User: The target is a DUF4325 domain-containing protein from an uncultured Bacteroides species: MKTIRLTQAHRGPNSTMFTGRKQGYQVREELKLNQCDKDREEYEISVPEGTTSFNPSFFLGLFYESICNLGGIDNFHEKYKITFEDEDPEVIKCLKEDIADNERQAVIEYNNRK

The starting design is an 80-residue minibinder: QYNFSKDETIILTAREFEDMFANLIPVSSKNADTVILKAEGKTVLIELIDKNGNVSTVPEPATEEMYKEIEKLYRRQQHR

Where do they meet?

Model: On the binder's first helix, R15, E16, D19 and M20 face target residues including S15, M17, T19, Q23, N55 and S57. On its second helix, L73 touches target M17, R76 reaches target T52, C94 and D98, and H79 meets target D88 and E90. All structures and outcomes here are computed predictions, assessed at the interface, rather than measurements.

User: The first round is M20N, in the binder's first helix, where methionine rests against target M17. Is predicted binding tighter or looser?

Model: Tighter, in the prediction, so M20N is carried forward. N20 trades the M17 contact for a hydrogen bond to target N55. Binder T13 also gains contact with target S15, and binder E16 bonds to the target's T16 backbone. A short amide probably suits this polar spot and lets the helix settle better.

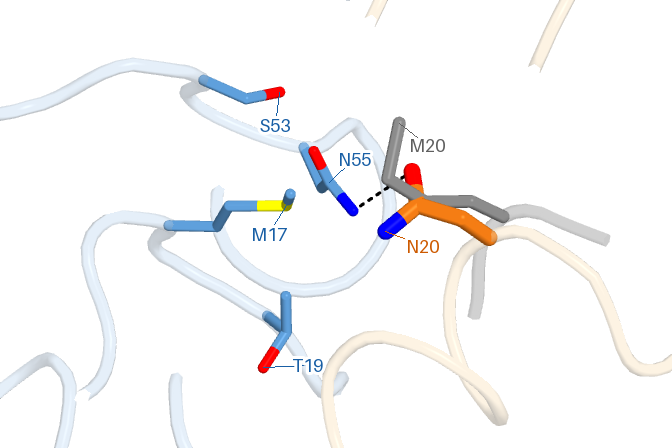
M20N, with the old side chain gray, the new one orange, and target M17, T19, S53 and N55 blue. These views use one predicted model apiece and draw its polar contacts as dashes; the text counts only contacts that most of the models share.

User: Binder D19 touches target T19 and hydrogen-bonds to N55, S57 and the G20 backbone. With D19Q, is binding tightened or loosened?

Model: Greatly loosened, by the look of the prediction. The binder has no reliable placement, so its new contacts are unknown. Glutamine is longer and neutral, and probably cannot reproduce the bonds of aspartate's compact carboxylate. D19 stays.

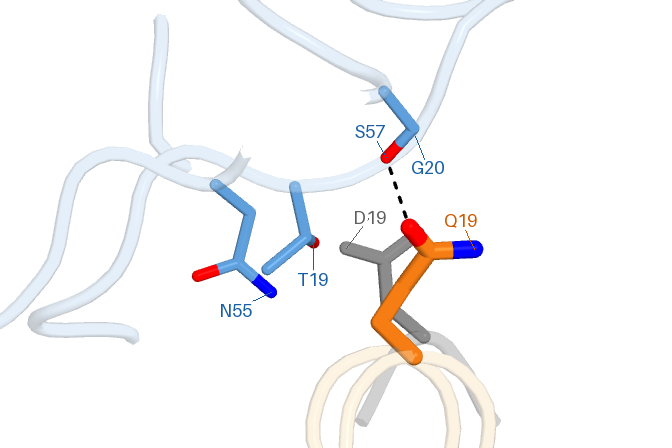
D19Q beside target T19, G20, N55 and S57.

User: Binder R15, on the same helix, bonds to target T19 and the R11 backbone and touches Q23. After R15E, plus D19Y at the aspartate facing target N55 and S57, does the binder attach better?

Model: No, it is predicted to attach far less well, and neither is kept. No dependable complex emerges. Reversing the charge at 15 or crowding a ring into the site at 19 could each be responsible.

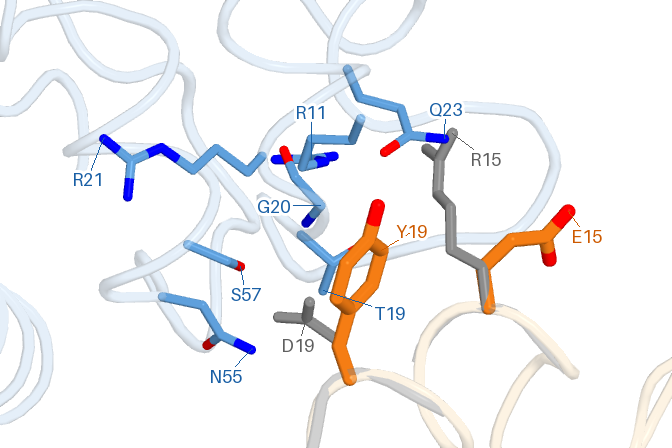
R15E and D19Y laid onto the earlier pose, with target R11, T19, G20, Q23, N55 and S57.

User: Binder L12, in the first strand, grazes target M17, while binder L73 lies against it. True or false: L12V with L73D would favor binding over the best design so far.

Model: False; the pair is predicted to disfavor binding strongly and is dropped. The docking is uncertain. A charge beside the target's nonpolar methionine seems costly, though the valine may also matter.

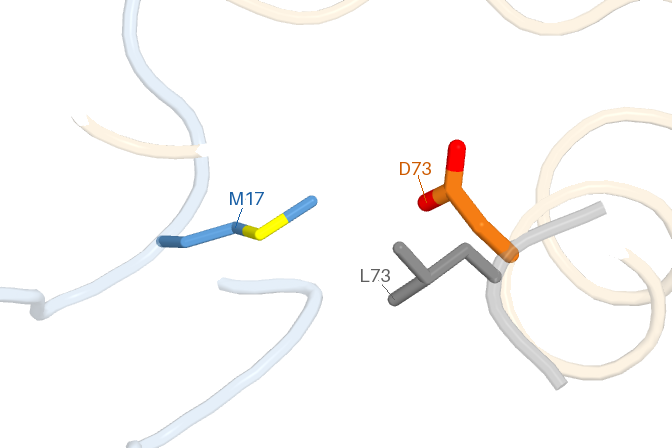
L73D overlaid on the earlier pose, beside target M17.

User: Binder T13, in the first strand, touches target N14 and S15, and binder D19 bonds to target G20, N55 and S57. Tighter or looser after T13I with D19R?

Model: Much looser, as modelled, with no trustworthy arrangement, so both are discarded. Arginine puts a long, positive hydrogen-bond donor where a short acceptor sat. That is a plausible cause, but the isoleucine's share cannot be separated.

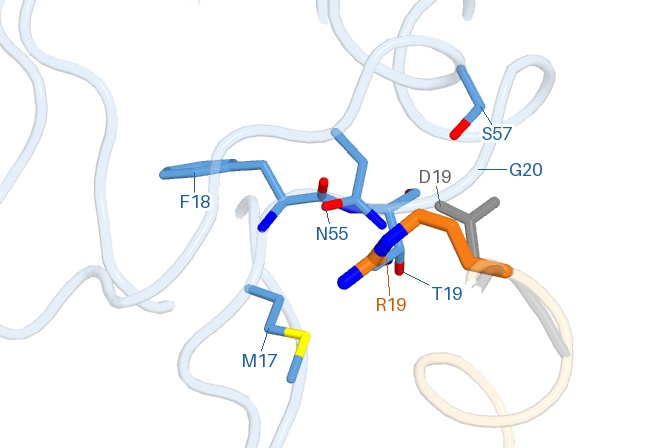
D19R on the earlier pose, near target T19, G20, N55 and S57.

User: Binder R76 touches target T52, bonds to its backbone and forms a salt bridge with D98; binder L12 just brushes target M17. With L12P and R76H, is binding tightened or loosened?

Model: Sharply loosened, the prediction suggests, and neither is retained. The binder's position is unresolved. Histidine is shorter and mostly neutral, so it may lose the salt bridge, while proline could disrupt the binder's strand.

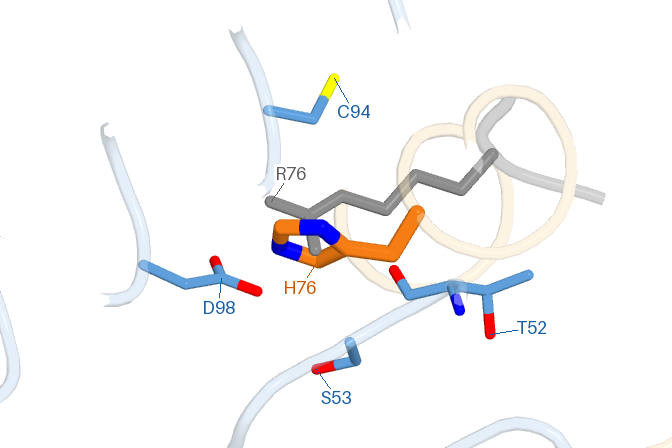
R76H placed on the earlier pose, with target T52, S53, C94 and D98.

User: Binder E16 bonds to target S15 and the T16 backbone and touches M17. Binder R80, at the chain's end, touches target T16 and T52. Does the binder attach better after E16D with R80I?

Model: No, it is predicted to attach about as before, so the best design so far stands. D16 keeps the S15 bond and M17 contact, and bonds to target T19 instead of T16. I80 keeps only T52. The new bond may make up for the lost one, or the two substitutions may offset each other.

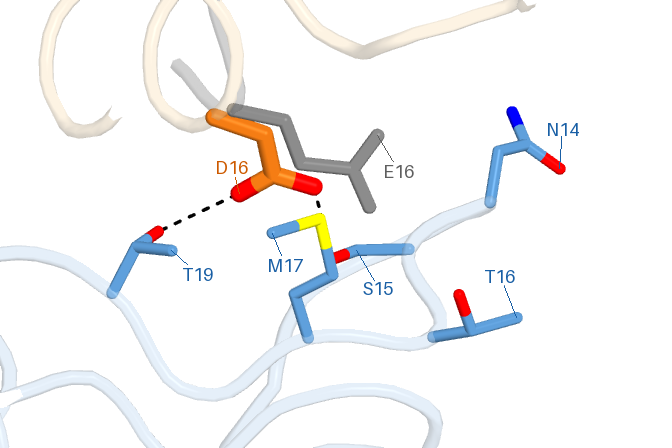
E16D among target N14, S15, T16, M17 and T19.

User: True or false: D19S with R76Y, changing the binder's partners for target N55 and S57 and for target T52 and D98, would favor binding.

Model: False; computed binding is far worse, and both are set aside. There is no credible placement to inspect. Serine may be too short to span the aspartate's partners, and tyrosine cannot supply arginine's positive charge.

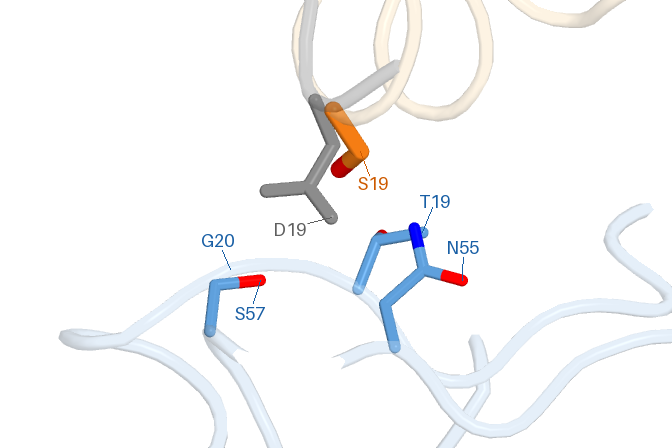
D19S superimposed on the earlier pose, with target T19, G20, N55 and S57.

User: R15L and R76Y replace the binder arginines that bond to the target backbone at R11 and T52, respectively. Tighter or looser?

Model: Far looser, by prediction, so both arginines stay. The complex is poorly defined. Losing two long, charged hydrogen-bond donors probably hurts, though this round cannot say which matters more.

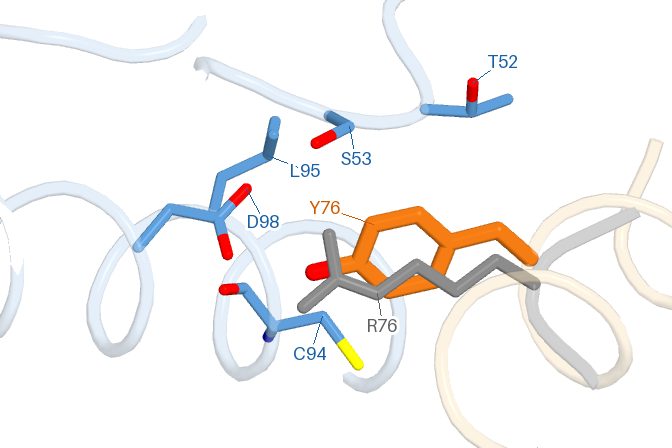
R76Y near target T52, S53, C94, L95 and D98.

User: Binder N20 bonds to target N55, and binder R80 lies against target T16 and T52. With N20L and R80Q, is binding tightened or loosened?

Model: Loosened a great deal, as modelled, and the pair is dropped. L20 touches target M17 in place of the N55 bond, and Q80 keeps only T52. Binder T13 and E16 lose their packing against target S15, and E16 loses its T16 bond. New bonds from binder R76 to the target's C94 backbone and binder H79 to target D88 apparently do not compensate. This resembles the starting interface, which points toward position 20 without clearing R80Q.

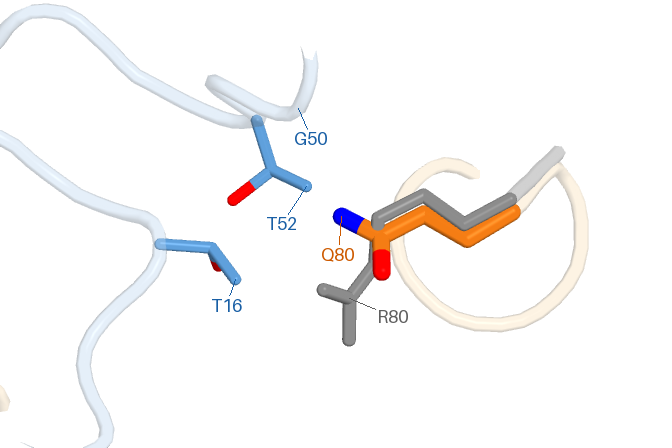
R80Q beside target T16, G50 and T52.

User: Does the binder attach better after L73Y and R80E, at the leucine touching target M17 and the arginine touching target T16 and T52?

Model: No, it is expected to attach much less well, and neither goes forward. With the docking unreliable, the reasons are tentative: tyrosine may crowd M17, and glutamate may be unwelcome near a target surface bearing acidic residues.

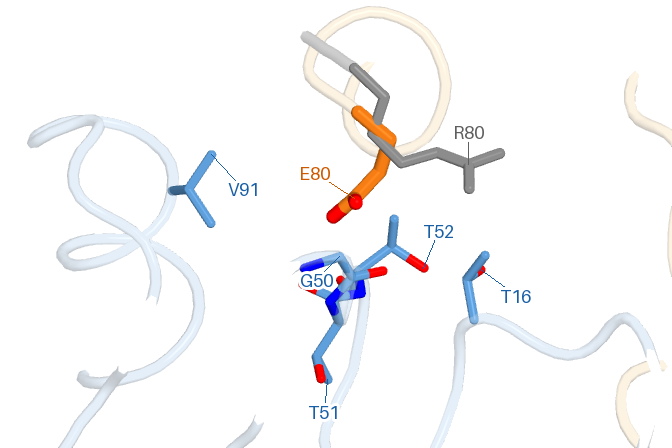
R80E laid over the earlier pose, with target T16, G50, T51, T52 and V91.

User: Binder I36, in the second strand, and Q77, in the second helix, make no consistent target contact. True or false: I36T with Q77L would favor binding.

Model: True, according to the prediction, and both join the best design so far. L77 now rests against target M17, and binder H79 gains contact with target V91. Leucine plausibly extends the nonpolar cover that binder L73 gives M17, although a contribution from I36T cannot be excluded.

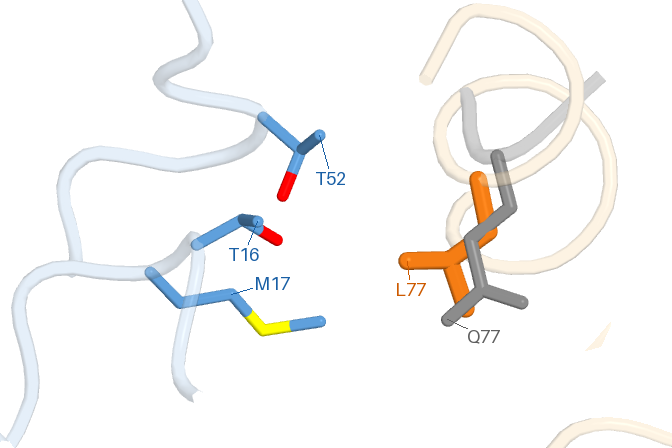
Q77L with target T16, M17 and T52.

User: Binder R15 now contacts target Q23 and the R11 backbone, while binder D19 keeps its bonds to target G20, N55 and S57. Tighter or looser after R15K with D19T?

Model: Much looser in the model, with no convincing bound arrangement, so neither is adopted. Keeping a positive charge at 15 is not enough here. Threonine probably cannot replace the carboxylate, and lysine may also miss arginine's contacts.

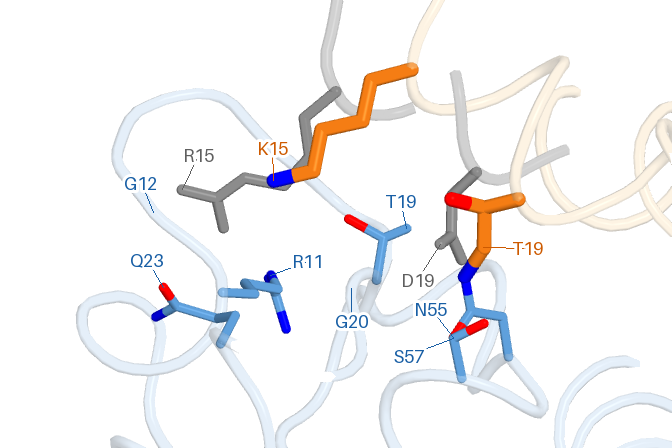
R15K and D19T near target R11, T19, G20, Q23, N55 and S57.

User: Binder N20 bonds to target N55, and binder L77 touches target M17. With N20M and L77Q, restoring their starting residues, is binding tightened or loosened?

Model: Greatly loosened, going by the prediction, so N20 and L77 remain. M20 returns to M17 without the N55 bond, and Q77 only skims M17. Binder T13 loses target N14 and S15, and binder E16 loses its bond to target T16. Both the polar fit and the nonpolar cover seem to suffer.

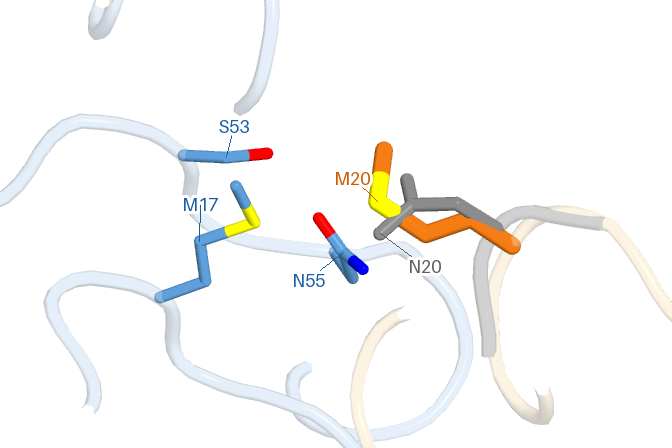
N20M beside target M17, S53 and N55.

User: Does the binder attach better after R15M and E16H, where the arginine meets target R11 and Q23 and the glutamate meets target S15, T16 and M17?

Model: No, predicted attachment is far weaker, and both are rejected. The binder cannot be placed with confidence. Methionine lacks arginine's donor groups, and histidine may not reproduce glutamate's bonds to the target loop.

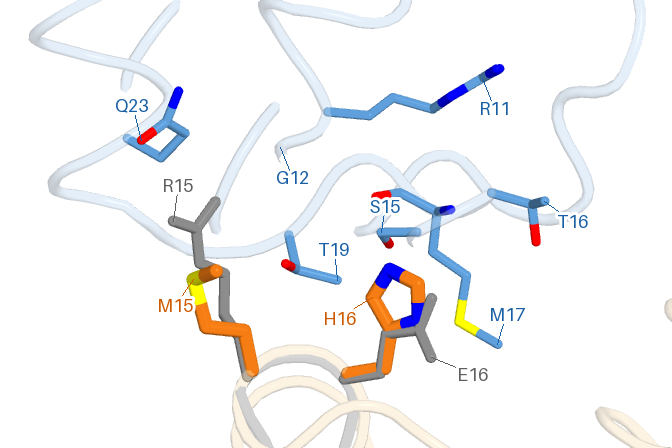
R15M and E16H on the earlier pose, with target R11, S15, T16, M17 and Q23.

User: Binder R15 reaches target R11 and Q23, and binder R76 now engages target T52, C94 and D98. True or false: R15D with R76Y would favor binding.

Model: False; they are predicted to disfavor it heavily, and the arginines are retained. The new contacts are too uncertain to describe. Aspartate shortens the side chain and reverses the charge at 15, while tyrosine forfeits the salt bridge, so both helices may lose their hold.

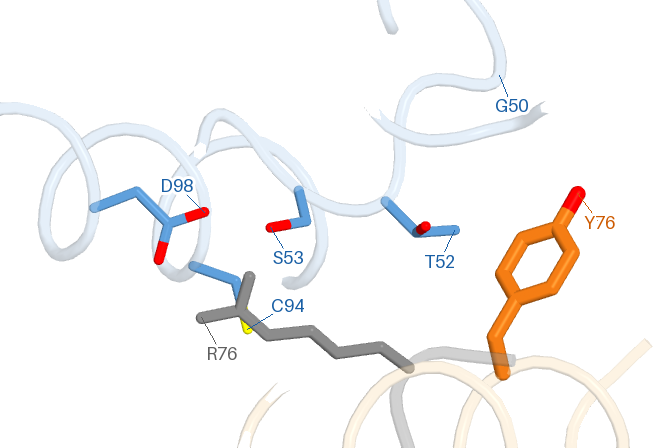
R76Y among target G50, T52, S53, C94 and D98.

User: Binder E8, in the first strand, and K30, in a loop, have no lasting contact with the target. Tighter or looser after E8M with K30E?

Model: Tighter, as computed, and both are carried forward. Neither new residue steadily touches the target, and binder H79 loses its contact with target V91. The contacts do not explain this gain.

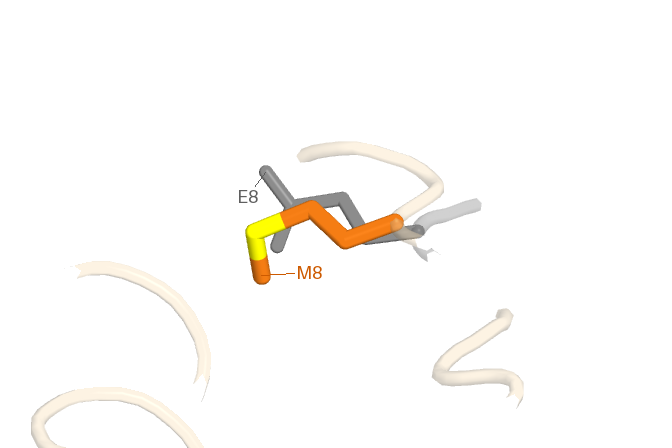
E8M, with no target residue close enough to be drawn.

User: With N20F, replacing the binder asparagine that bonds to target N55, is binding tightened or loosened?

Model: Loosened by a wide margin in the prediction, so N20 stays. F20 touches target M17 and N55 but makes no hydrogen bond, and binder E16 loses its packing against target S15 and its bond to the T16 backbone. As with methionine and leucine, nonpolar contact here seems a poor exchange for a small polar partner to N55.

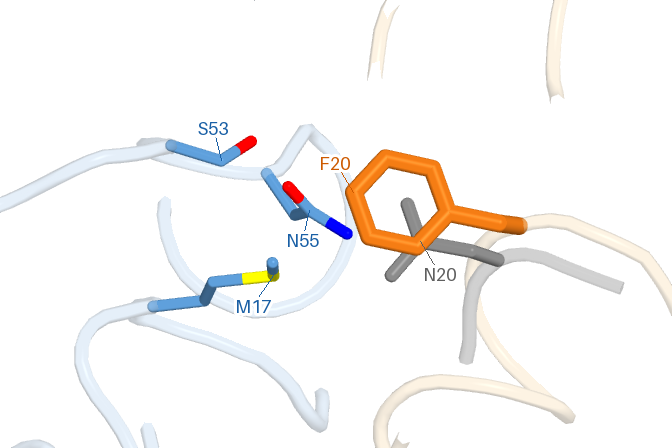
N20F with target M17, S53 and N55.

User: Which design is best overall?

Model: The one carrying E8M, M20N, K30E, I36T and Q77L, which has a confidently modelled interface and is predicted to bind far better than the start: QYNFSKDMTIILTAREFEDNFANLIPVSSENADTVTLKAEGKTVLIELIDKNGNVSTVPEPATEEMYKEIEKLYRRLQHR

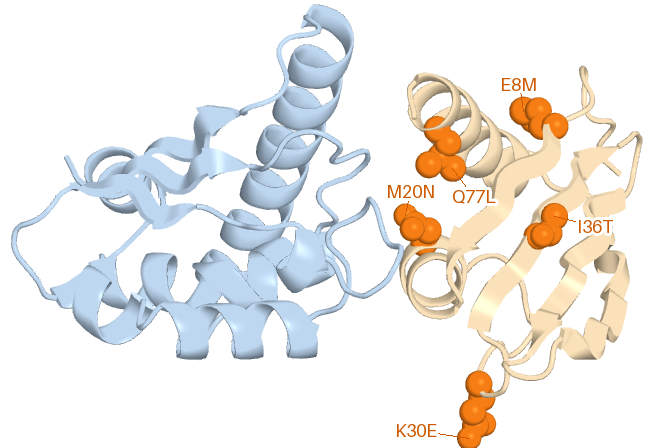
The final complex, with the target pale blue, the binder pale orange, and side chains that differ from the start as orange spheres.

User: What does this target want from a binder?

Model: The predictions favor short polar side chains on the first helix: aspartate at 19 for target N55, S57 and the G20 backbone, and asparagine at 20 for target N55. Single substitutions support both. An acid at 16 suits target S15, with aspartate apparently tolerated in place of glutamate.

They also favor leucines at 73 and 77 around target M17, arginine at 76 for target T52, C94 and D98, and arginine at 15 against target Q23. These preferences are less certain because they rest on paired substitutions. Binder M8, E30 and T36 accompany gains without any clear interface role.

The predictions argue against replacing D19, even with glutamine, and against large nonpolar residues at 20. More tentatively, they disfavor giving up R15 or R76, or putting aspartate or tyrosine at 73. Nonpolar contact with target M17 seems best added from the second helix, leaving positions 19 and 20 free to make hydrogen bonds.